Q: The target is an HDIG domain-containing metalloprotein from Acidaminococcus fermentans, and the binder is a 70-residue minibinder.

Target sequence: MKDFIKSEFSELTEIGDEILREQTVEALILAAEKGKWTEETIQKVPVTINWETPCTLLEHIHAVARMCMAGYPLVAGFYKQNGVAFRYDYVVAGALLHDIGKFLEFTMEKGQVIHGEAAFMRHPFLGAEIAEKVGLPQELVYLIAMHSFEGDKSQHTAESDYVRRMDMDTFKSTVFGLEKRK

Starting design: MSKQTLLFLIFLVKQVIHLLKKGDKKNASRYYNAAKELVKDVDDDDDDDDDDDDKKEYNKQKKKLKKLMQ

In silico complex, binder last:
């Protein structure tokens, strides 16, 4: 699993802080292990079961991370001008980790992906608990906890605000033209 | 009130308590404000009693938070 995660997520090399990079890897491994996903089955985790889309969770995570990385140099100067912390490492780690709770929210039974036993808690909460357990910076725990609709009325850091916007844009592209499942 | 909303509220309050004990006032304040916003949308609903144990846990965590903030 560790070698798979490091190979799958080339974006990890963009996290310059070695401790943060290793904590990000640990959080991904722990989420996959708690969800009982193998190297084979983890690639089949869907981004959602509420829409009929072929998009996988890994594809979604990559897209969000790459949108964040591509946009960062274009806007980082505005945050600096305003005296606001906007840390590239936290943006990349946040993008890679925002949806890890979906490894617990979903499970595979008899070759079919369904809501797991933990799914009465939504993935922001499940992911935040994992991030806390591996000792990630609290700003990243908050980013994960508040990246979805739970955070719509909450105050955000620059990183949490940015990542959640890129997440929403990516998701809207993923489901564009599709009808929500019953 | 949904069970998911109440459990998330419990998580937020627990985070405030945890971070105050660590002396991380900045992050504790973020969770505290998030909990306050979420409470504005939460009503006690008589048509779903499945949340009674969760309400007790929430009140327990609120009491702990008040004591810690004294």

How does this design sit?

A: It binds through two helices. On the first, binder K3, Q4 and L7 meet the target loop around F120, while F8 and F11 cover a helical surface including target F125, A128, A145 and M146. On the second, binder R30 and Y31 lie against target Y142, and D41 forms a salt bridge with target K153. All structures and outcomes here come from computation, with nothing measured in the laboratory.

Q: What happens with the first candidate, F8Y+N27T+D41E?

A: It is expected to be a much weaker binder. Originally, binder F8 contacts target F125, M146 and E150, N27 hydrogen-bonds to target E139, and D41 pairs with target K153. The candidate cannot be placed reliably, so its contacts are unknown and no single substitution can be blamed. The starting design remains the template, the best design so far, on which each candidate is built.

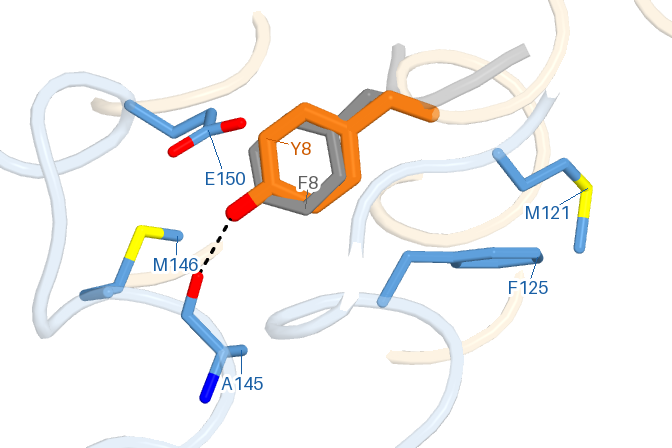
F8Y near target F125, A145, M146 and E150, with the old side chain gray, the new one orange and target residues blue. Each close-up shows one of several predicted models, with close polar atoms joined by dashes; the discussion ignores those that don't recur across predictions.

Q: What does Y31R do?

A: A weaker binder is expected. Binder Y31 rests against target Y142 and hydrogen-bonds to its backbone, whereas the arginine version has no dependable placement. A flexible, charged chain probably substitutes poorly for a flat ring here.

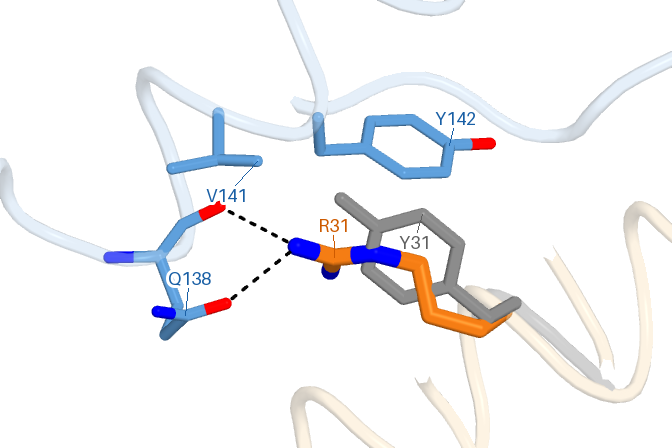
Y31R beside target Q138, V141 and Y142.

Q: And Y31F, at the same position?

A: This is expected to be a stronger binder, and it becomes the template. Removing the hydroxyl costs the backbone hydrogen bond, but the ring keeps target Y142 and adds V141. Nearby, binder Q15 gains a hydrogen bond to target E132, and target A145 passes from binder F11 to F8. The spot seems to value nonpolar contact above the lost bond.

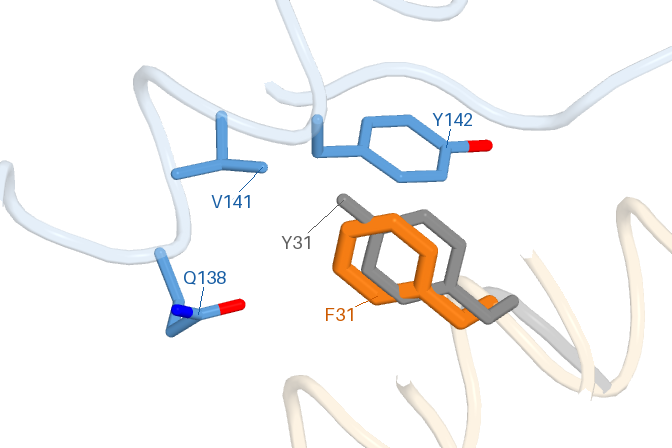
Y31F beside target Q138, V141 and Y142.

Q: How does L19G, on the first helix, fare?

A: It is expected to be a stronger binder and is carried forward. Leucine leans on target Q138, which glycine only grazes. Binder F11 gains target E132 and V141, and L12 reaches target M146, while Q15 loses E132. Glycine usually destabilizes helices, so the reason is unclear, though removing bulk may let the helix settle differently.

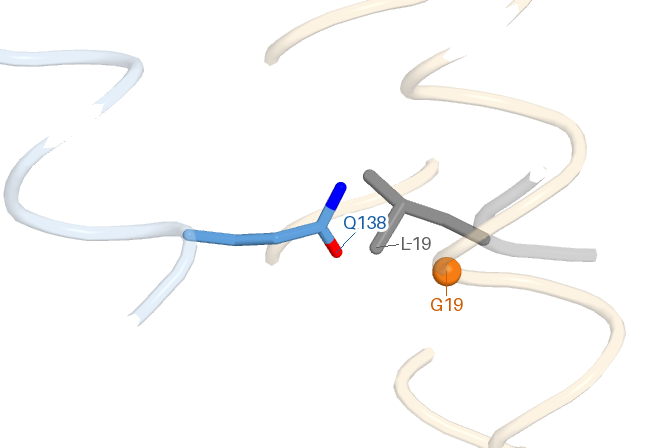
L19G near target Q138.

Q: What about A34L, on the second helix?

A: The expectation is a much weaker binder. Alanine just brushes target Y142, M146 and S154. Leucine presses against Y142 and M146, but binder L7 loses target F120 and L12 loses M146. The larger side chain may wedge the partners apart.

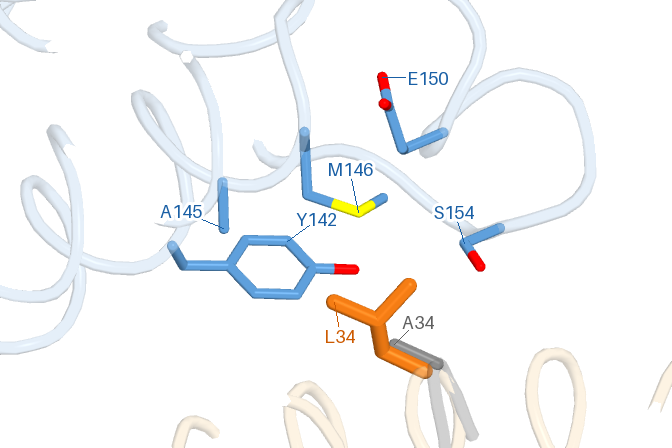
A34L among target Y142, A145, M146, E150 and S154.

Q: What comes of Q15R+R30Y+E37Q?

A: Together they are expected to give a stronger binder, which becomes the template. Binder R15 keeps a hydrogen bond to target Q138 and adds a salt bridge with E132. Y30 retains the arginine's contacts with target Y142 and T157 and extends to Q155 and H156. Q37 lies against target K153, which the glutamate hardly reached. Each change is plausible, but this candidate cannot apportion the credit.

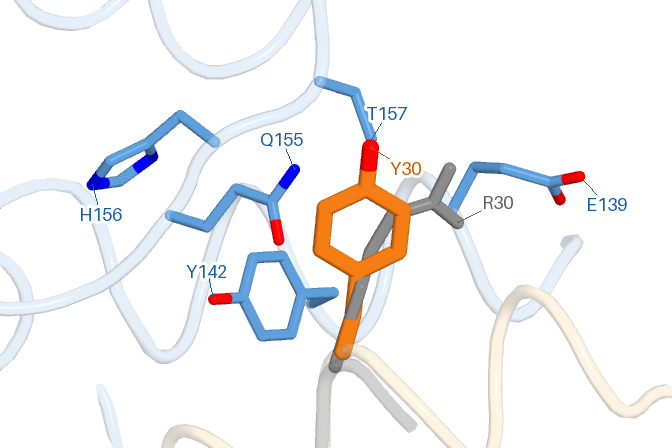
R30Y with target E139, Y142, Q155, H156 and T157.

Q: Does L7F make a difference?

A: It is expected to be about as strong a binder as the template, which keeps its leucine. Binder L7 contacts target M121, and phenylalanine reaches F120 as well. This part of the interface apparently accommodates a larger nonpolar group without rewarding it.

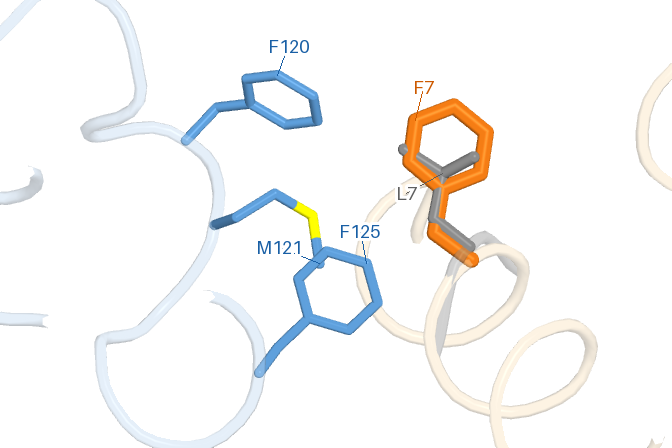
L7F near target F120, M121 and F125.

Q: And Q4R, a turn earlier in that helix?

A: That candidate is expected to be a weaker binder. Binder Q4 sits against target M121 and R122. Arginine keeps M121 and hydrogen-bonds to the backbone of F120, but leaves R122. Repulsion between the positive charges may contribute, or glutamine may simply fit better.

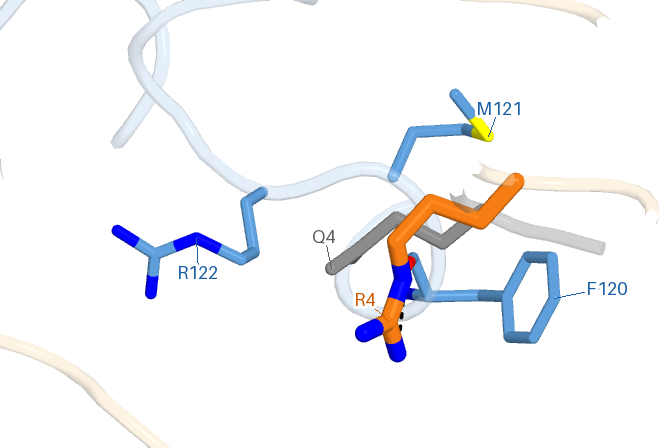
Q4R by target F120, M121 and R122.

Q: What is the outcome of F31P?

A: A much weaker binder is expected. Proline still touches target Y142 but loses V141, and contacts shift elsewhere, with binder N27 leaving target Q138 and F11 leaving E129. Proline removes the aromatic surface and lacks the backbone NH needed for helical hydrogen bonding, so both packing and helix shape may suffer.

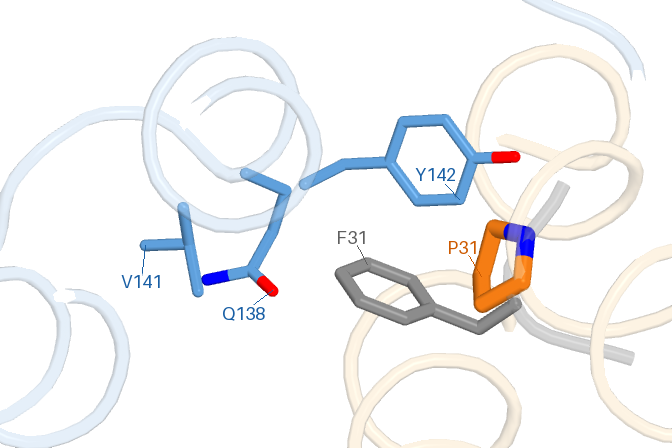
F31P beside target Q138, V141 and Y142.

Q: How does proline do in the first helix, as L7P?

A: It is expected to make a weaker binder. Proline keeps the leucine's contact with target M121 and adds F125, but binder Q4 loses target R122 and F8 loses M146. Since phenylalanine is tolerated here, backbone distortion is a likely explanation.

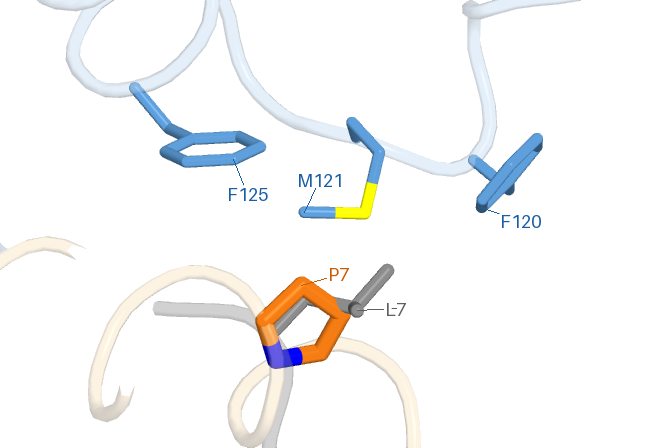
L7P near target F120, M121 and F125.

Q: What does Y30T do?

A: This is expected to be a much weaker binder, with no trustworthy placement on the target. Binder Y30 spans target Y142 and the loop residues Q155, H156 and T157. Threonine is probably too short to bridge them, whereas the earlier arginine could reach both helix and loop.

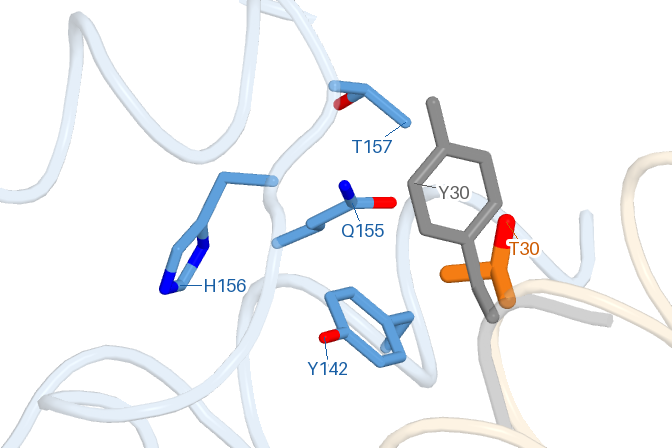
Y30T with target Y142, Q155, H156 and T157.

Q: And R15A?

A: Here the expectation is a much weaker binder. Alanine gives up the salt bridge with target E132 and the hydrogen bond to Q138, which it now scarcely reaches. Binder H18 picks up a hydrogen bond to E132, apparently without compensating. This suggests that position 15 needs a long polar side chain.

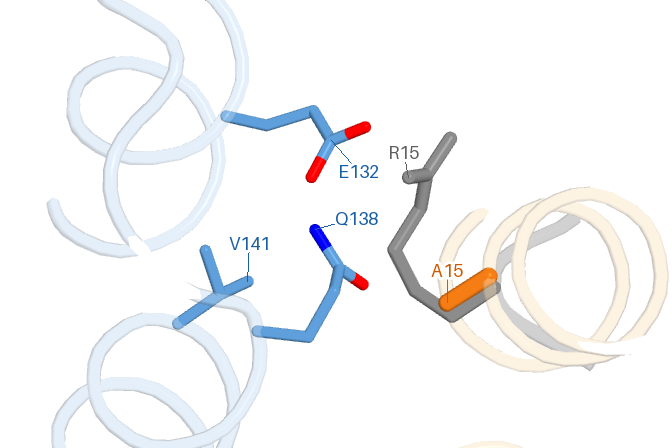
R15A facing target E132, Q138 and V141.

Q: How does F11Y+F31A+D41G turn out?

A: The combination is expected to be a much weaker binder. In the template, binder F11 contacts target F125, A128, E129 and V141, F31 contacts V141 and Y142, and D41 pairs with K153. The candidate's position is too uncertain to read new contacts, and any of these substitutions could contribute.

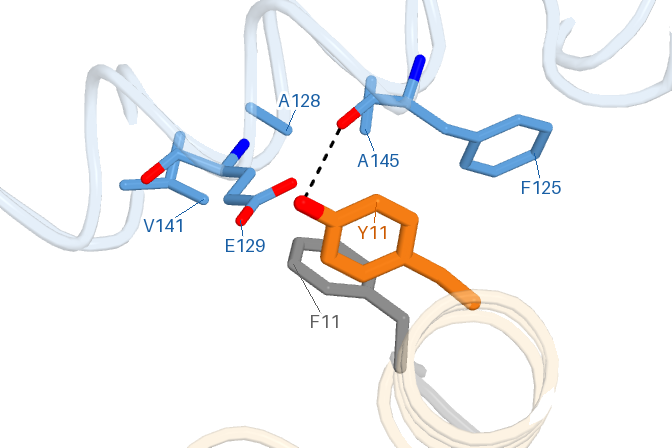
F11Y, from the combined candidate, with target F125, A128, E129, V141 and A145.

Q: What about F11Y alone?

A: By itself it is expected to give a much weaker binder. Tyrosine keeps target F125 and A128 and hydrogen-bonds to E132, but loses E129 and V141. The hydroxyl may pull the ring out of its largely nonpolar seat. This substitution could account for the preceding result, though that does not show F31A or D41G to be harmless.

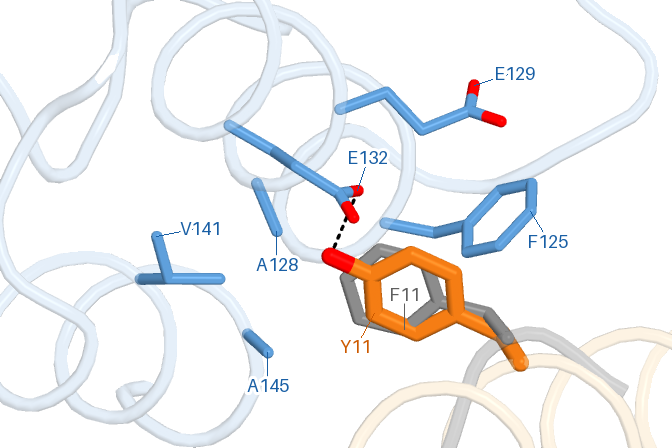
F11Y with target F125, A128, E129, E132, V141 and A145.

Q: What happens with F31V?

A: It is expected to be a much weaker binder, and its placement is unreliable. Valine is nonpolar, but it is short and probably cannot cover target V141 and Y142 as the ring does. With the arginine and proline results, this points to a preference for an aromatic shape.

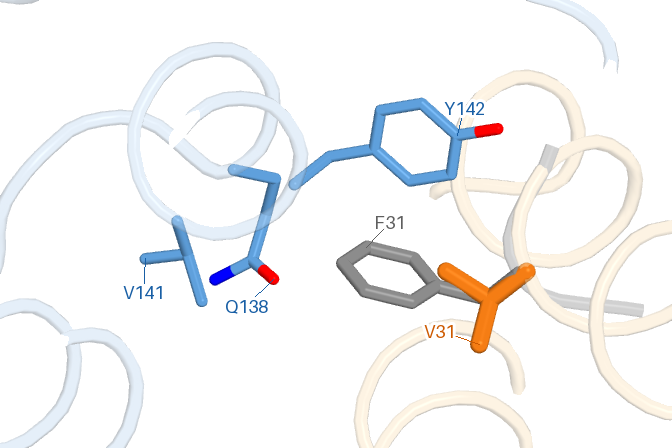
F31V beside target Q138, V141 and Y142.

Q: And F8Y+H18F+D24T?

A: A much weaker binder is expected, with no credible arrangement from which to read contacts. In the template, binder F8 lies against target F125, A145, M146 and E150, H18 meets target Q138, and the loop residue D24 only skims Q138. Both candidates containing F8Y fare badly, hinting that a hydroxyl is unwelcome there, but neither isolates it.

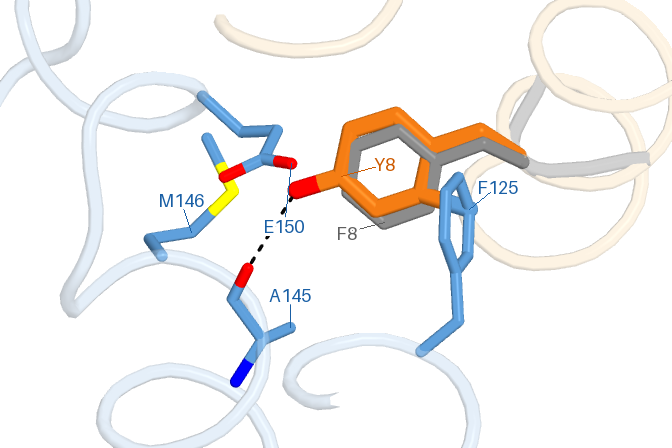
F8Y near target F125, A145, M146 and E150.

Q: What does R15H give?

A: It is expected to give a weaker binder. Histidine still touches target E132 and hydrogen-bonds to Q138, but the salt bridge disappears, as suits a shorter, mostly uncharged side chain. The decline is smaller than with alanine, suggesting that the charge and the retained contacts both matter.

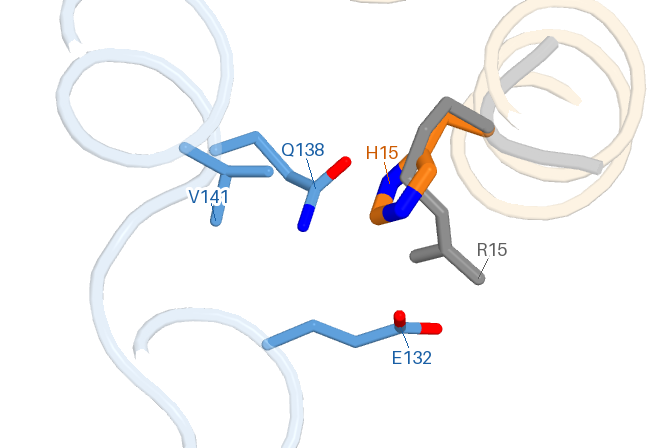
R15H facing target E132, Q138 and V141.

Q: How does Q4I fare?

A: This candidate is expected to be a weaker binder. Isoleucine keeps target M121 and trades R122 for F120, while binder L7 gains target F125 and F8 loses M146. Arginine at this position also loses R122, so that contact may be what favors glutamine.

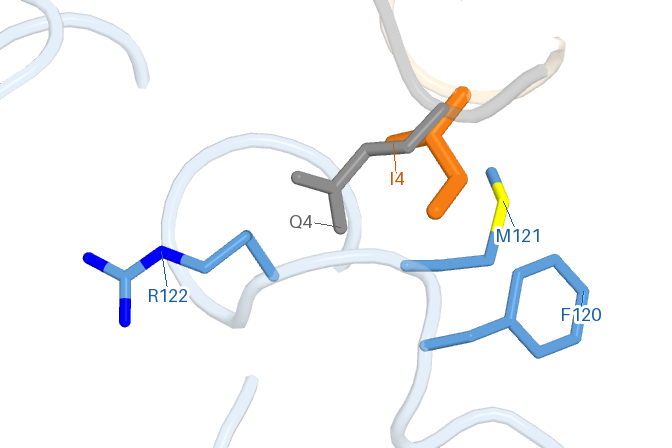
Q4I by target F120, M121 and R122.

Q: Which design is best overall?

A: The one carrying Y31F, L19G and Q15R+R30Y+E37Q. It is expected to be a much stronger binder than the start, and its interface is predicted with confidence.

Final design: MSKQTLLFLIFLVKRVIHGLKKGDKKNASYFYNAAKQLVKDVDDDDDDDDDDDDKKEYNKQKKKLKKLMQ

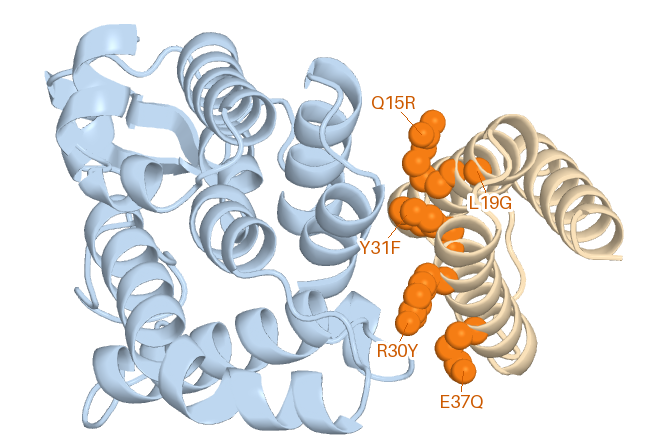
The whole final complex, with the target pale blue, the binder pale orange and side chains that differ from the start as orange spheres.

Q: What does this target want from a binder?

A: The predictions favor an aromatic core, with binder F11 against target F125, A128 and V141, and F31 against V141 and Y142. Binder F8 covers A145 and M146, though its role is never tested alone. Around that core, they favor arginine at binder position 15 for target E132 and Q138, and a large side chain such as tyrosine at 30 to span Y142 and the loop from Q155 to T157.

Glutamine is preferred at binder position 4, leucine or phenylalanine suits 7, and small residues do better than leucine at 19 and 34. Binder N27 hydrogen-bonds to target E139, and Q37 and D41 meet K153, but their individual worth is unresolved. The predictions argue against hydroxyls on the rings at 11 and 31, proline at 7 or 31, and short side chains at 15, 30 or 31, even where a substitution brings a new contact.